Reading a nanobody interface on an Opitutae plasmid stabilization protein, one change at a time

The target is a plasmid stabilization protein from Opitutae, possibly a single domain of it, and the binder is a nanobody. Both chains are numbered straight through from the first residue shown, so the nanobody numbers are not from an antibody scheme.

Target: MPVELRLSKRFLKSLQKLSDEEHARVEDALIRLQKIWGAPHQHTGLSIRRLHSGYFECRAGLDLRIVYRISLDGLEIVLAGNHDDVRRLLRNE
Starting nanobody: QVQLVESGGGLVQAGGSLRLSCAASGSISSASRMGWYRQAPGKQRELVAAISILGRIKYADSVKGRFTLSRDNAKNTVYLQMNSLKPEDTAVYYCNVDGAFDYWGQGTQVTVSS

Co-folded model of the target and the binder:
Amino acid sequence: MPVELRLSKRFLKSLQKLSDEEHARVEDALIRLQKIWGAPHQHTGLSIRRLHSGYFECRAGLDLRIVYRISLDGLEIVLAGNHDDVRRLLRNE
Amino acid sequence: QVQLVESGGGLVQAGGSLRLSCAASGSISSASRMGWYRQAPGKQRELVAAISILGRIKYADSVKGRFTLSRDNAKNTVYLQMNSLKPEDTAVYYCNVDGAFDYWGQGTQVTVSS
């Protein structure tokens, strides 16, 4: 079954400060995340890491990360940002 | 499974217009990148136009200002309006939907005569 990918308000707001190149990298990473869900033997160099509070992160560039949650029916995309953005998110959880 | 049904190709004289349609059968996520690629004989397949999962549209430089990509989410359909066609636009045009899975249509021939 195709994975449901939900884009949160926080994620959409976080995109406002990204460059066009960073936008493209985020979109490519989101495509890859969906493929991992549907093809469990595939790893695409996303550097997936489990965080606190049930969050996960993957890399979309040198200092560009995507934070997401996994649910029964898909992925909730919470944030795109740098290391400090991720720390700030986790501090408020 | 998703099946892509392409339509709208054909033979047209230079300067004319065609509208390609690609309807996805079955359920696709709105988080799919959708668009059109083309391949002329002896050439590699190239991007023509695509709409990203965030709604951004990208065009090949060779078609900017002449082609317009649009999407009807209610019908899971993407359209390519091709205006001011040139013989260089002659190719097989393929619909692509890329997300959790990578789907390709069979291709539709577009032939632009002088």

All structures and all binding outcomes below are computed; none of them is a laboratory measurement.

The site on the target mixes greasy and charged surface. Helices supply Leu12, Leu15, Leu30 and Ile31, along with the acids Asp20, Glu27 and Asp28 and the polar or basic His23, Gln34 and Lys35. Strands add Leu5 and Leu7, and a loop adds Pro2, Val3 and Glu4.

In the starting model, CDR1 of the binder places Ala31 against target Leu5, with a backbone hydrogen bond to Gln34, while Arg33 forms a salt bridge with Asp28. In CDR2, Ser52 hydrogen-bonds to Glu27, Ile53 and Leu54 cover hydrophobic residues, and Arg56 pairs with Asp20. In CDR3, Asp98 pairs with Lys35, the Gly99 backbone bonds to that same lysine, and Ala100 rests on Gln34. This nanobody is the first template. Each candidate is compared with the template of the moment and replaces it only if it is predicted to bind better.

The first candidate carries Arg56Lys, in CDR2. In the template, Arg56 makes a salt bridge with target Asp20 and lies against His23. According to the structural model, Arg56Lys leaves binding to the target about the same, so the template stays as it is. Lys56 keeps both contacts. The likely reason is simple: lysine carries the same positive charge and still reaches the aspartate.

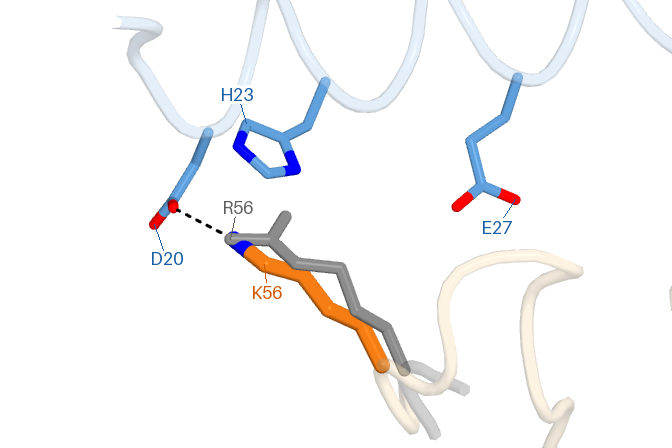
Close-up of Arg56Lys, with the old side chain in gray, the new one in orange and target residues Asp20, His23 and Glu27 in blue. The close-ups each come from a single predicted structure, whose polar contacts are dashed; the text follows the consensus of the predictions, so the two can differ.

Next is Ile53Phe, also in CDR2. Ile53 sits against Glu27, Leu30 and Ile31 of the target. It is through Ile53Phe that the binder is modified here, and its predicted affinity for the target rises. The change is carried forward. Phe53 keeps all three neighbors and adds Leu7, while Ala100 of the binder now touches Pro2. A larger aromatic side chain probably covers more of this hydrophobic patch.

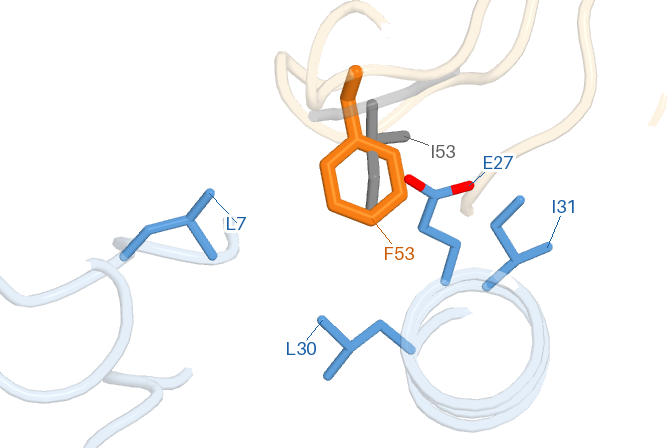
Close-up of Ile53Phe, with target residues Leu7, Glu27, Leu30 and Ile31.

The same position then takes Phe53Gly. The template's Phe53 touches Leu7, Glu27, Leu30 and Ile31. The note for this binder reads: Phe53Gly is predicted to make it bind the target worse. The template keeps Phe53. Gly53 has no lasting contact with the target, and Ala100 moves from Pro2 to Gln34. Glycine has no side chain to fill the space, which likely explains the loss.

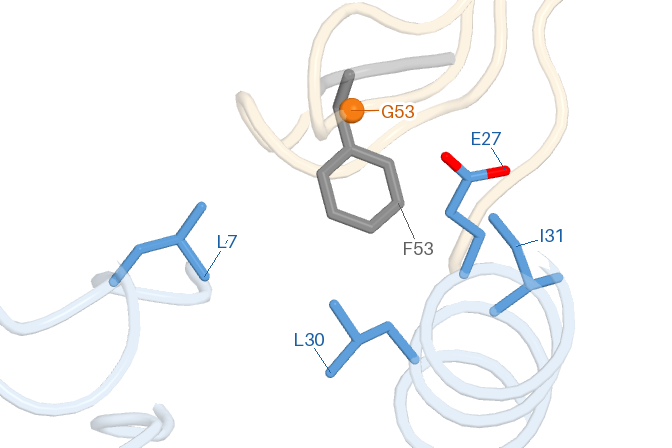
Close-up of Phe53Gly, with target residues Leu7, Glu27, Leu30 and Ile31.

Moving to CDR3, the next candidate has Ala100Leu. Ala100 rests on target Pro2 in the template. The Ala100Leu variant is predicted to bind the target about as tightly as the template, and it is not carried forward. Leu100 reaches Gln34 and Gly38 in place of Pro2. Ser30 of the binder gains contact with Leu5 and hydrogen bonds to the Leu5 backbone and to Gln34, while Ala31 leaves Leu5. The added contacts bring no predicted gain, and the model doesn't show why.

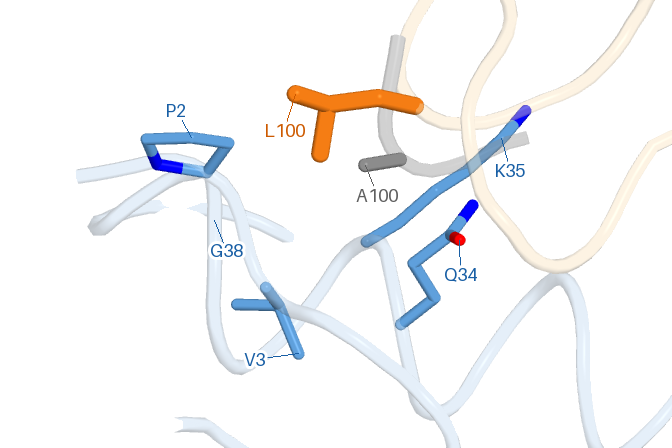
Close-up of Ala100Leu, with target residues Pro2, Val3, Gln34, Lys35 and Gly38.

Ser30Tyr is a CDR1 change. In this template Ser30 only grazes target Glu4 and Leu5. Predicted outcome for Ser30Tyr: no real change in affinity, so Ser30 stays. Tyr30 lies against Leu5 and Leu7, and Arg33 gains a salt bridge with Glu27. Against that, Phe53 loses Leu7 and Leu54 loses Leu15. The large ring seems to win contacts of its own at the expense of its neighbors, which may be why the result is level.

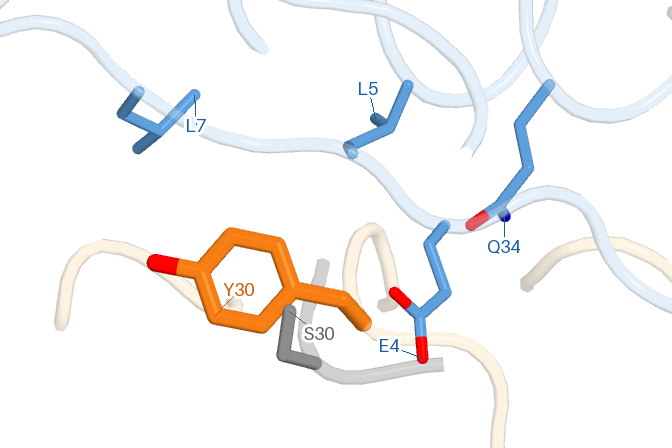
Close-up of Ser30Tyr, with target residues Glu4, Leu5, Leu7 and Gln34.

Gly99Lys goes into CDR3, where the Gly99 backbone hydrogen-bonds to target Lys35. According to the structural model, Gly99Lys decreases binding to the target by a large margin. The template keeps Gly99. The hydrogen bond disappears, and Lys99 has only marginal contact with Ile31, Gln34 and Lys35. Ser30 and Ala31 pick up new contacts, but they don't rescue the candidate. Putting a positive charge next to the target's own lysine is probably unfavorable.

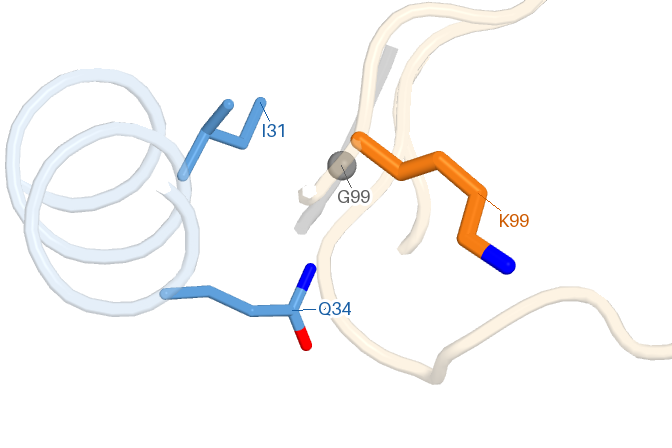
Close-up of Gly99Lys, with target residues Ile31 and Gln34.

Two positions along is Phe101Met. The template's Phe101 sits against target Pro2. The binder is modified through Phe101Met, and its predicted affinity for the target holds roughly steady. The template is unchanged. Met101 gives up Pro2 and has only a faint contact with Lys35. The Pro2 contact therefore seems to contribute little, since losing it costs nothing noticeable.

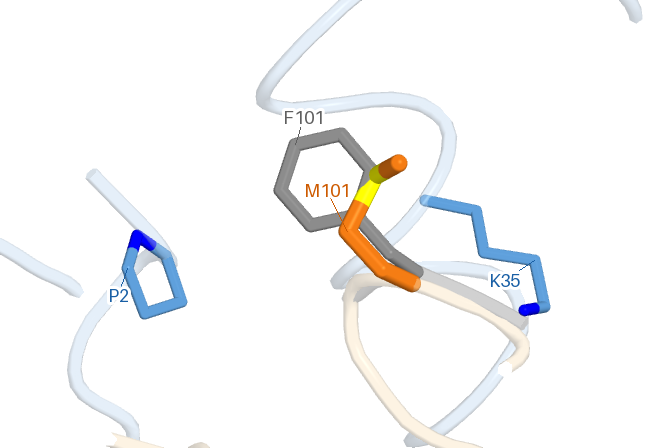
Close-up of Phe101Met, with target residues Pro2 and Lys35.

Phe101Ile tries a different side chain against the same template, where Phe101 still touches Pro2. The note here: Phe101Ile is predicted to make the binder bind the target better, and it joins the template. Ile101 itself has no lasting contact with the target. The visible differences are in CDR1, where Ser30 now lies against Leu5, its side chain hydrogen-bonds to the Leu5 backbone, and its own backbone bonds to Gln34. Ala31 no longer touches Leu5. Any benefit from Ile101 is therefore indirect, and the contacts don't show how it arises.

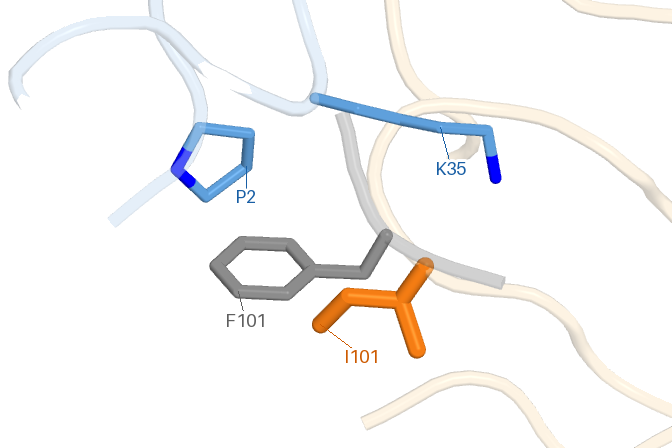
Close-up of Phe101Ile, with target residues Pro2 and Lys35.

Leu54Tyr returns to CDR2. Leu54 touches Leu15 and Glu27 of the target. The Leu54Tyr variant is predicted to bind the target far less tightly than the template, so Leu54 stays. Tyr54 keeps both contacts and even adds a side-chain hydrogen bond to the His23 backbone. Elsewhere, Ser30 loses Leu5 and its backbone bond to Gln34, and Ala31 loses Leu30. A plausible reading is that the bigger, more polar side chain suits this spot poorly and disturbs the rest of the interface.

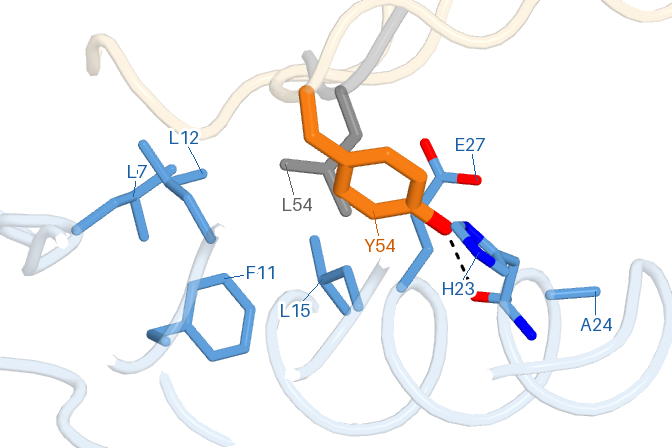
Close-up of Leu54Tyr, with target residues Leu7, Phe11, Leu12, Leu15, His23, Ala24 and Glu27.

Ala31Leu is next, in CDR1. Ala31 touches target Leu30 and Ile31, and its backbone hydrogen-bonds to Gln34. Predicted outcome for Ala31Leu: a loss of affinity. The template keeps Ala31. Leu31 holds the backbone bond but shifts its contacts to Leu5 and Leu7. Meanwhile Ser30 loses its contact with Leu5 and its hydrogen bonds to the Leu5 backbone and Gln34. Leucine's extra contacts probably don't repay that loss.

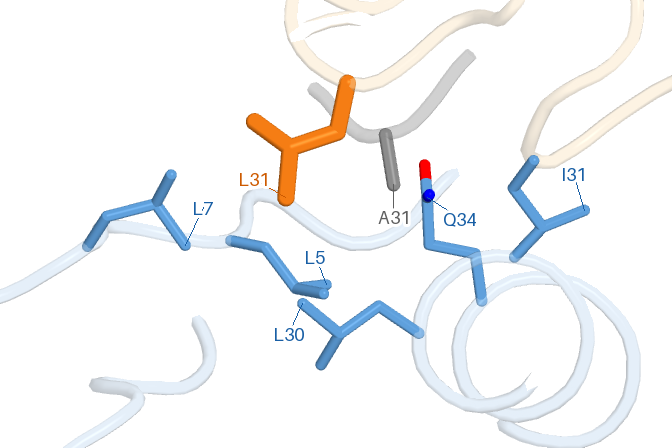
Close-up of Ala31Leu, with target residues Leu5, Leu7, Leu30, Ile31 and Gln34.

Ala31Ile puts another hydrophobic side chain in place of the same alanine, with its contacts to Leu30, Ile31 and Gln34. According to the structural model, Ala31Ile leaves binding to the target essentially unaffected, and the template stands. Ile31 of the binder keeps the alanine's contacts and adds Leu5 and Leu7. Asp102 gains a salt bridge with Lys35, and Arg56 gains one with Asp20. Ser30 loses its bonds to Glu4 and the Leu5 backbone, though not its backbone bond to Gln34. Gains and losses may simply cancel.

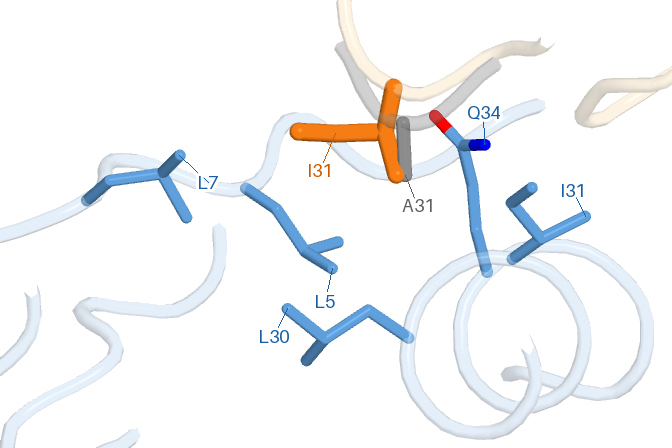
Close-up of Ala31Ile, with target residues Leu5, Leu7, Leu30, Ile31 and Gln34.

Phe53Arg goes back to the CDR2 aromatic, which touches Leu7, Glu27, Leu30 and Ile31. With Phe53Arg as the modification, the binder's predicted affinity for the target falls steeply. Phe53 remains in the template. The model can't settle on a reliable placement for this candidate, so there are no contacts to interpret. Arginine could in principle pair with Glu27, but a charged side chain is likely a bad match for the surrounding leucines and isoleucine.

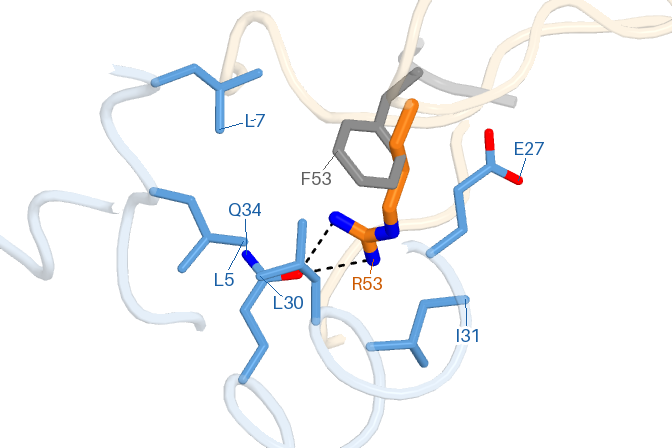
Close-up of Phe53Arg, with target residues Leu5, Leu7, Glu27, Leu30, Ile31 and Gln34.

Ala31Val is a smaller enlargement of the alanine that touches Leu30 and Ile31 and bonds to Gln34. The note: Ala31Val is predicted to make the binder bind the target no differently, to within a small margin. Ala31 stays. Val31 keeps those contacts and adds Leu5 and the side of Gln34, and Asp102 pairs with Lys35. Ser30 loses its contact with Leu5 and its bonds to Glu4 and Gln34. Again, new contacts at 31 seem to be offset by losses at 30.

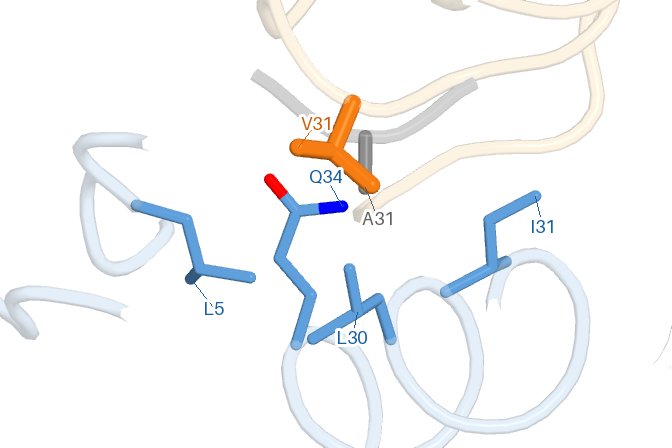
Close-up of Ala31Val, with target residues Leu5, Leu30, Ile31 and Gln34.

Ser32Phe sits beside it in CDR1. Ser32 has only a slight contact with target Ile31. The Ser32Phe variant is predicted to bind the target more tightly than the template, and it is carried forward. Phe32 touches Ile31 just as lightly as serine did. Farther away, Arg56 trades a salt bridge with Glu27 for one with Asp20, and Asp102 pairs with Lys35. The direct contacts don't account for the gain. Ala31Ile shows the same two new salt bridges without improvement, so they are not a sufficient explanation.

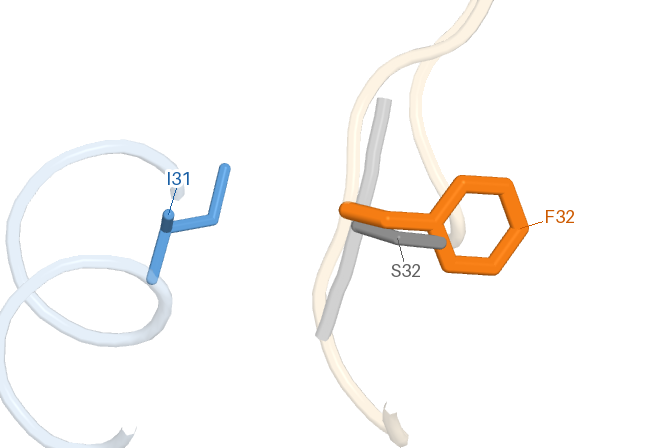
Close-up of Ser32Phe, with target residue Ile31.

Phe32His swaps that ring for a smaller, more polar one. Phe32 has its slight contact with Ile31 and little else on the target. Predicted outcome for Phe32His: no appreciable change in affinity, so Phe32 stays. His32 makes the same light contact. Both side chains are aromatic, which may be why one substitutes for the other.

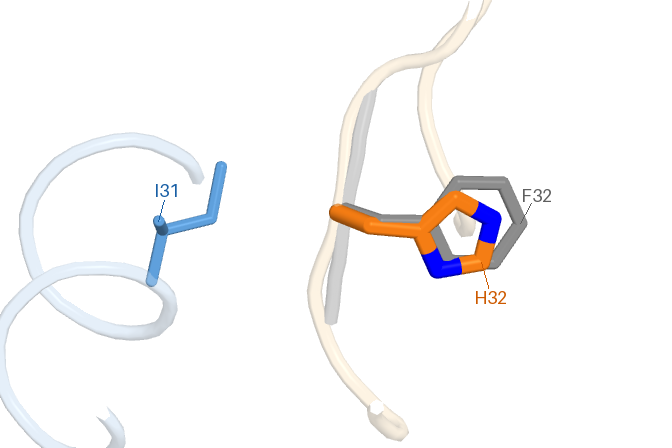
Close-up of Phe32His, with target residue Ile31.

Ser30Leu changes a residue that is now well engaged: Ser30 touches Leu5, its side chain hydrogen-bonds to the Leu5 backbone, and its backbone bonds to Gln34. According to the structural model, Ser30Leu decreases binding to the target severely. The template keeps Ser30. Leu30 retains the Leu5 contact and the backbone bond, and adds Leu7. What it lacks is the side-chain hydrogen bond, which leucine cannot make, and that is the likeliest cause.

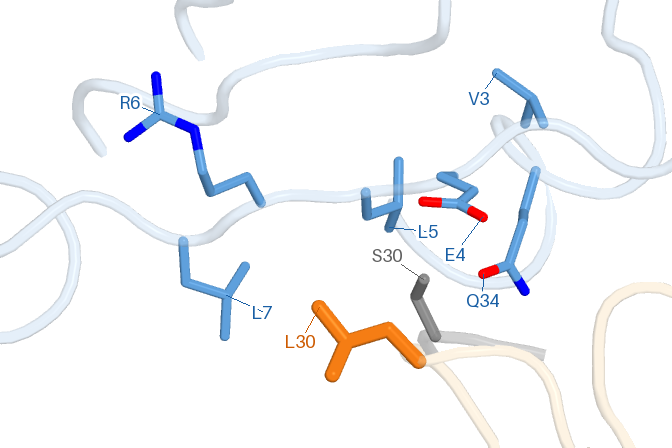
Close-up of Ser30Leu, with target residues Val3, Glu4, Leu5, Arg6, Leu7 and Gln34.

Arg56Leu removes the charge from a residue that pairs with Asp20 and lies against Asp20 and His23. The binder is modified through Arg56Leu, and its predicted affinity for the target stays about level. Arg56 is kept. Leu56 loses the salt bridge but still touches Asp20 and His23, and adds Ala24 and Glu27, while Phe53 loses Leu30. Hydrophobic contact may make up for the missing charge pair.

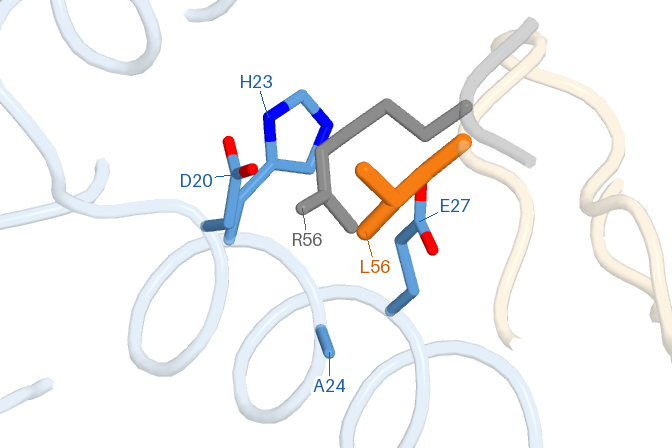
Close-up of Arg56Leu, with target residues Asp20, His23, Ala24 and Glu27.

Ser30Tyr comes up again, now in a template that also has Ile101 and Phe32, and in which Ser30 bonds to the Leu5 backbone and to Gln34. The note this time: Ser30Tyr is predicted to make the binder bind the target much worse. Ser30 stays. Tyr30 touches Glu4 and Leu5, hydrogen-bonds to Glu4, and keeps the backbone bond to Gln34. It loses the side-chain bond to the Leu5 backbone, and Phe53 loses Leu7. In the earlier template Ser30 had no such bond to lose, which may explain the milder result there.

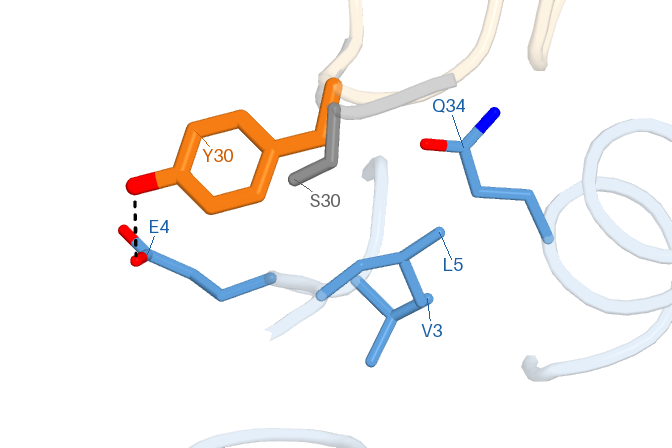
Close-up of Ser30Tyr in the later template, with target residues Val3, Glu4, Leu5 and Gln34.

The overall best is therefore the template with Ile53Phe, Phe101Ile and Ser32Phe. It is predicted to bind far better than the starting nanobody, and its modelled interface is a confident one.

Final nanobody: QVQLVESGGGLVQAGGSLRLSCAASGSISSAFRMGWYRQAPGKQRELVAAISFLGRIKYADSVKGRFTLSRDNAKNTVYLQMNSLKPEDTAVYYCNVDGAIDYWGQGTQVTVSS

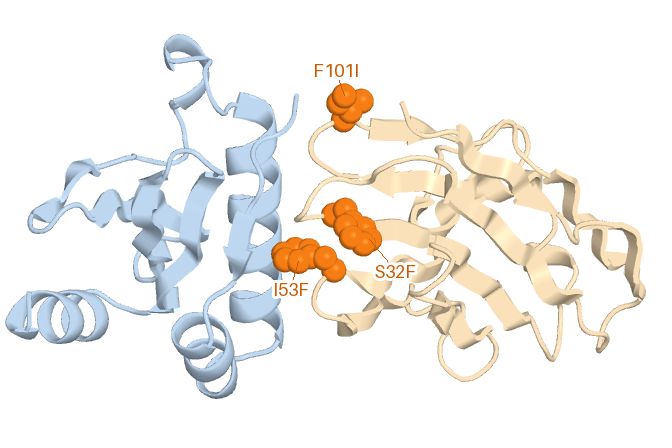
The whole final complex, with the target in pale blue, the binder in pale orange and the side chains that differ from the start as orange spheres.

So what does this target want from a binder, as far as the predictions go? Position 53 matters most clearly. They favor a large aromatic there, against Leu7, Glu27, Leu30 and Ile31; isoleucine is weaker, glycine leaves the patch empty, and arginine does badly. At 54, keep leucine against Leu15 and avoid tyrosine.

At position 30, a small polar serine is favored once it bonds to the Leu5 backbone; leucine and tyrosine are both costly in that setting. That bond isn't enough by itself, since Gly99Lys gains it and still fails. At 31, alanine, valine and isoleucine are about equal, while leucine is worse. At 99, keep glycine near Lys35 and avoid adding a positive charge.

Some positions are forgiving. At 56, arginine, lysine and leucine all come out level, so the salt bridge with Asp20 looks optional. Leucine at 100 is neutral too. At 32, phenylalanine beats serine and histidine matches phenylalanine; at 101, isoleucine beats phenylalanine and methionine doesn't. Those two gains are predicted without a clear contact to explain them, so treat them as observations rather than rules. Arg33, facing Glu27 and Asp28, and Asp98, facing Lys35, have sensible charge pairing in the final model, but neither was varied, so their importance remains untested.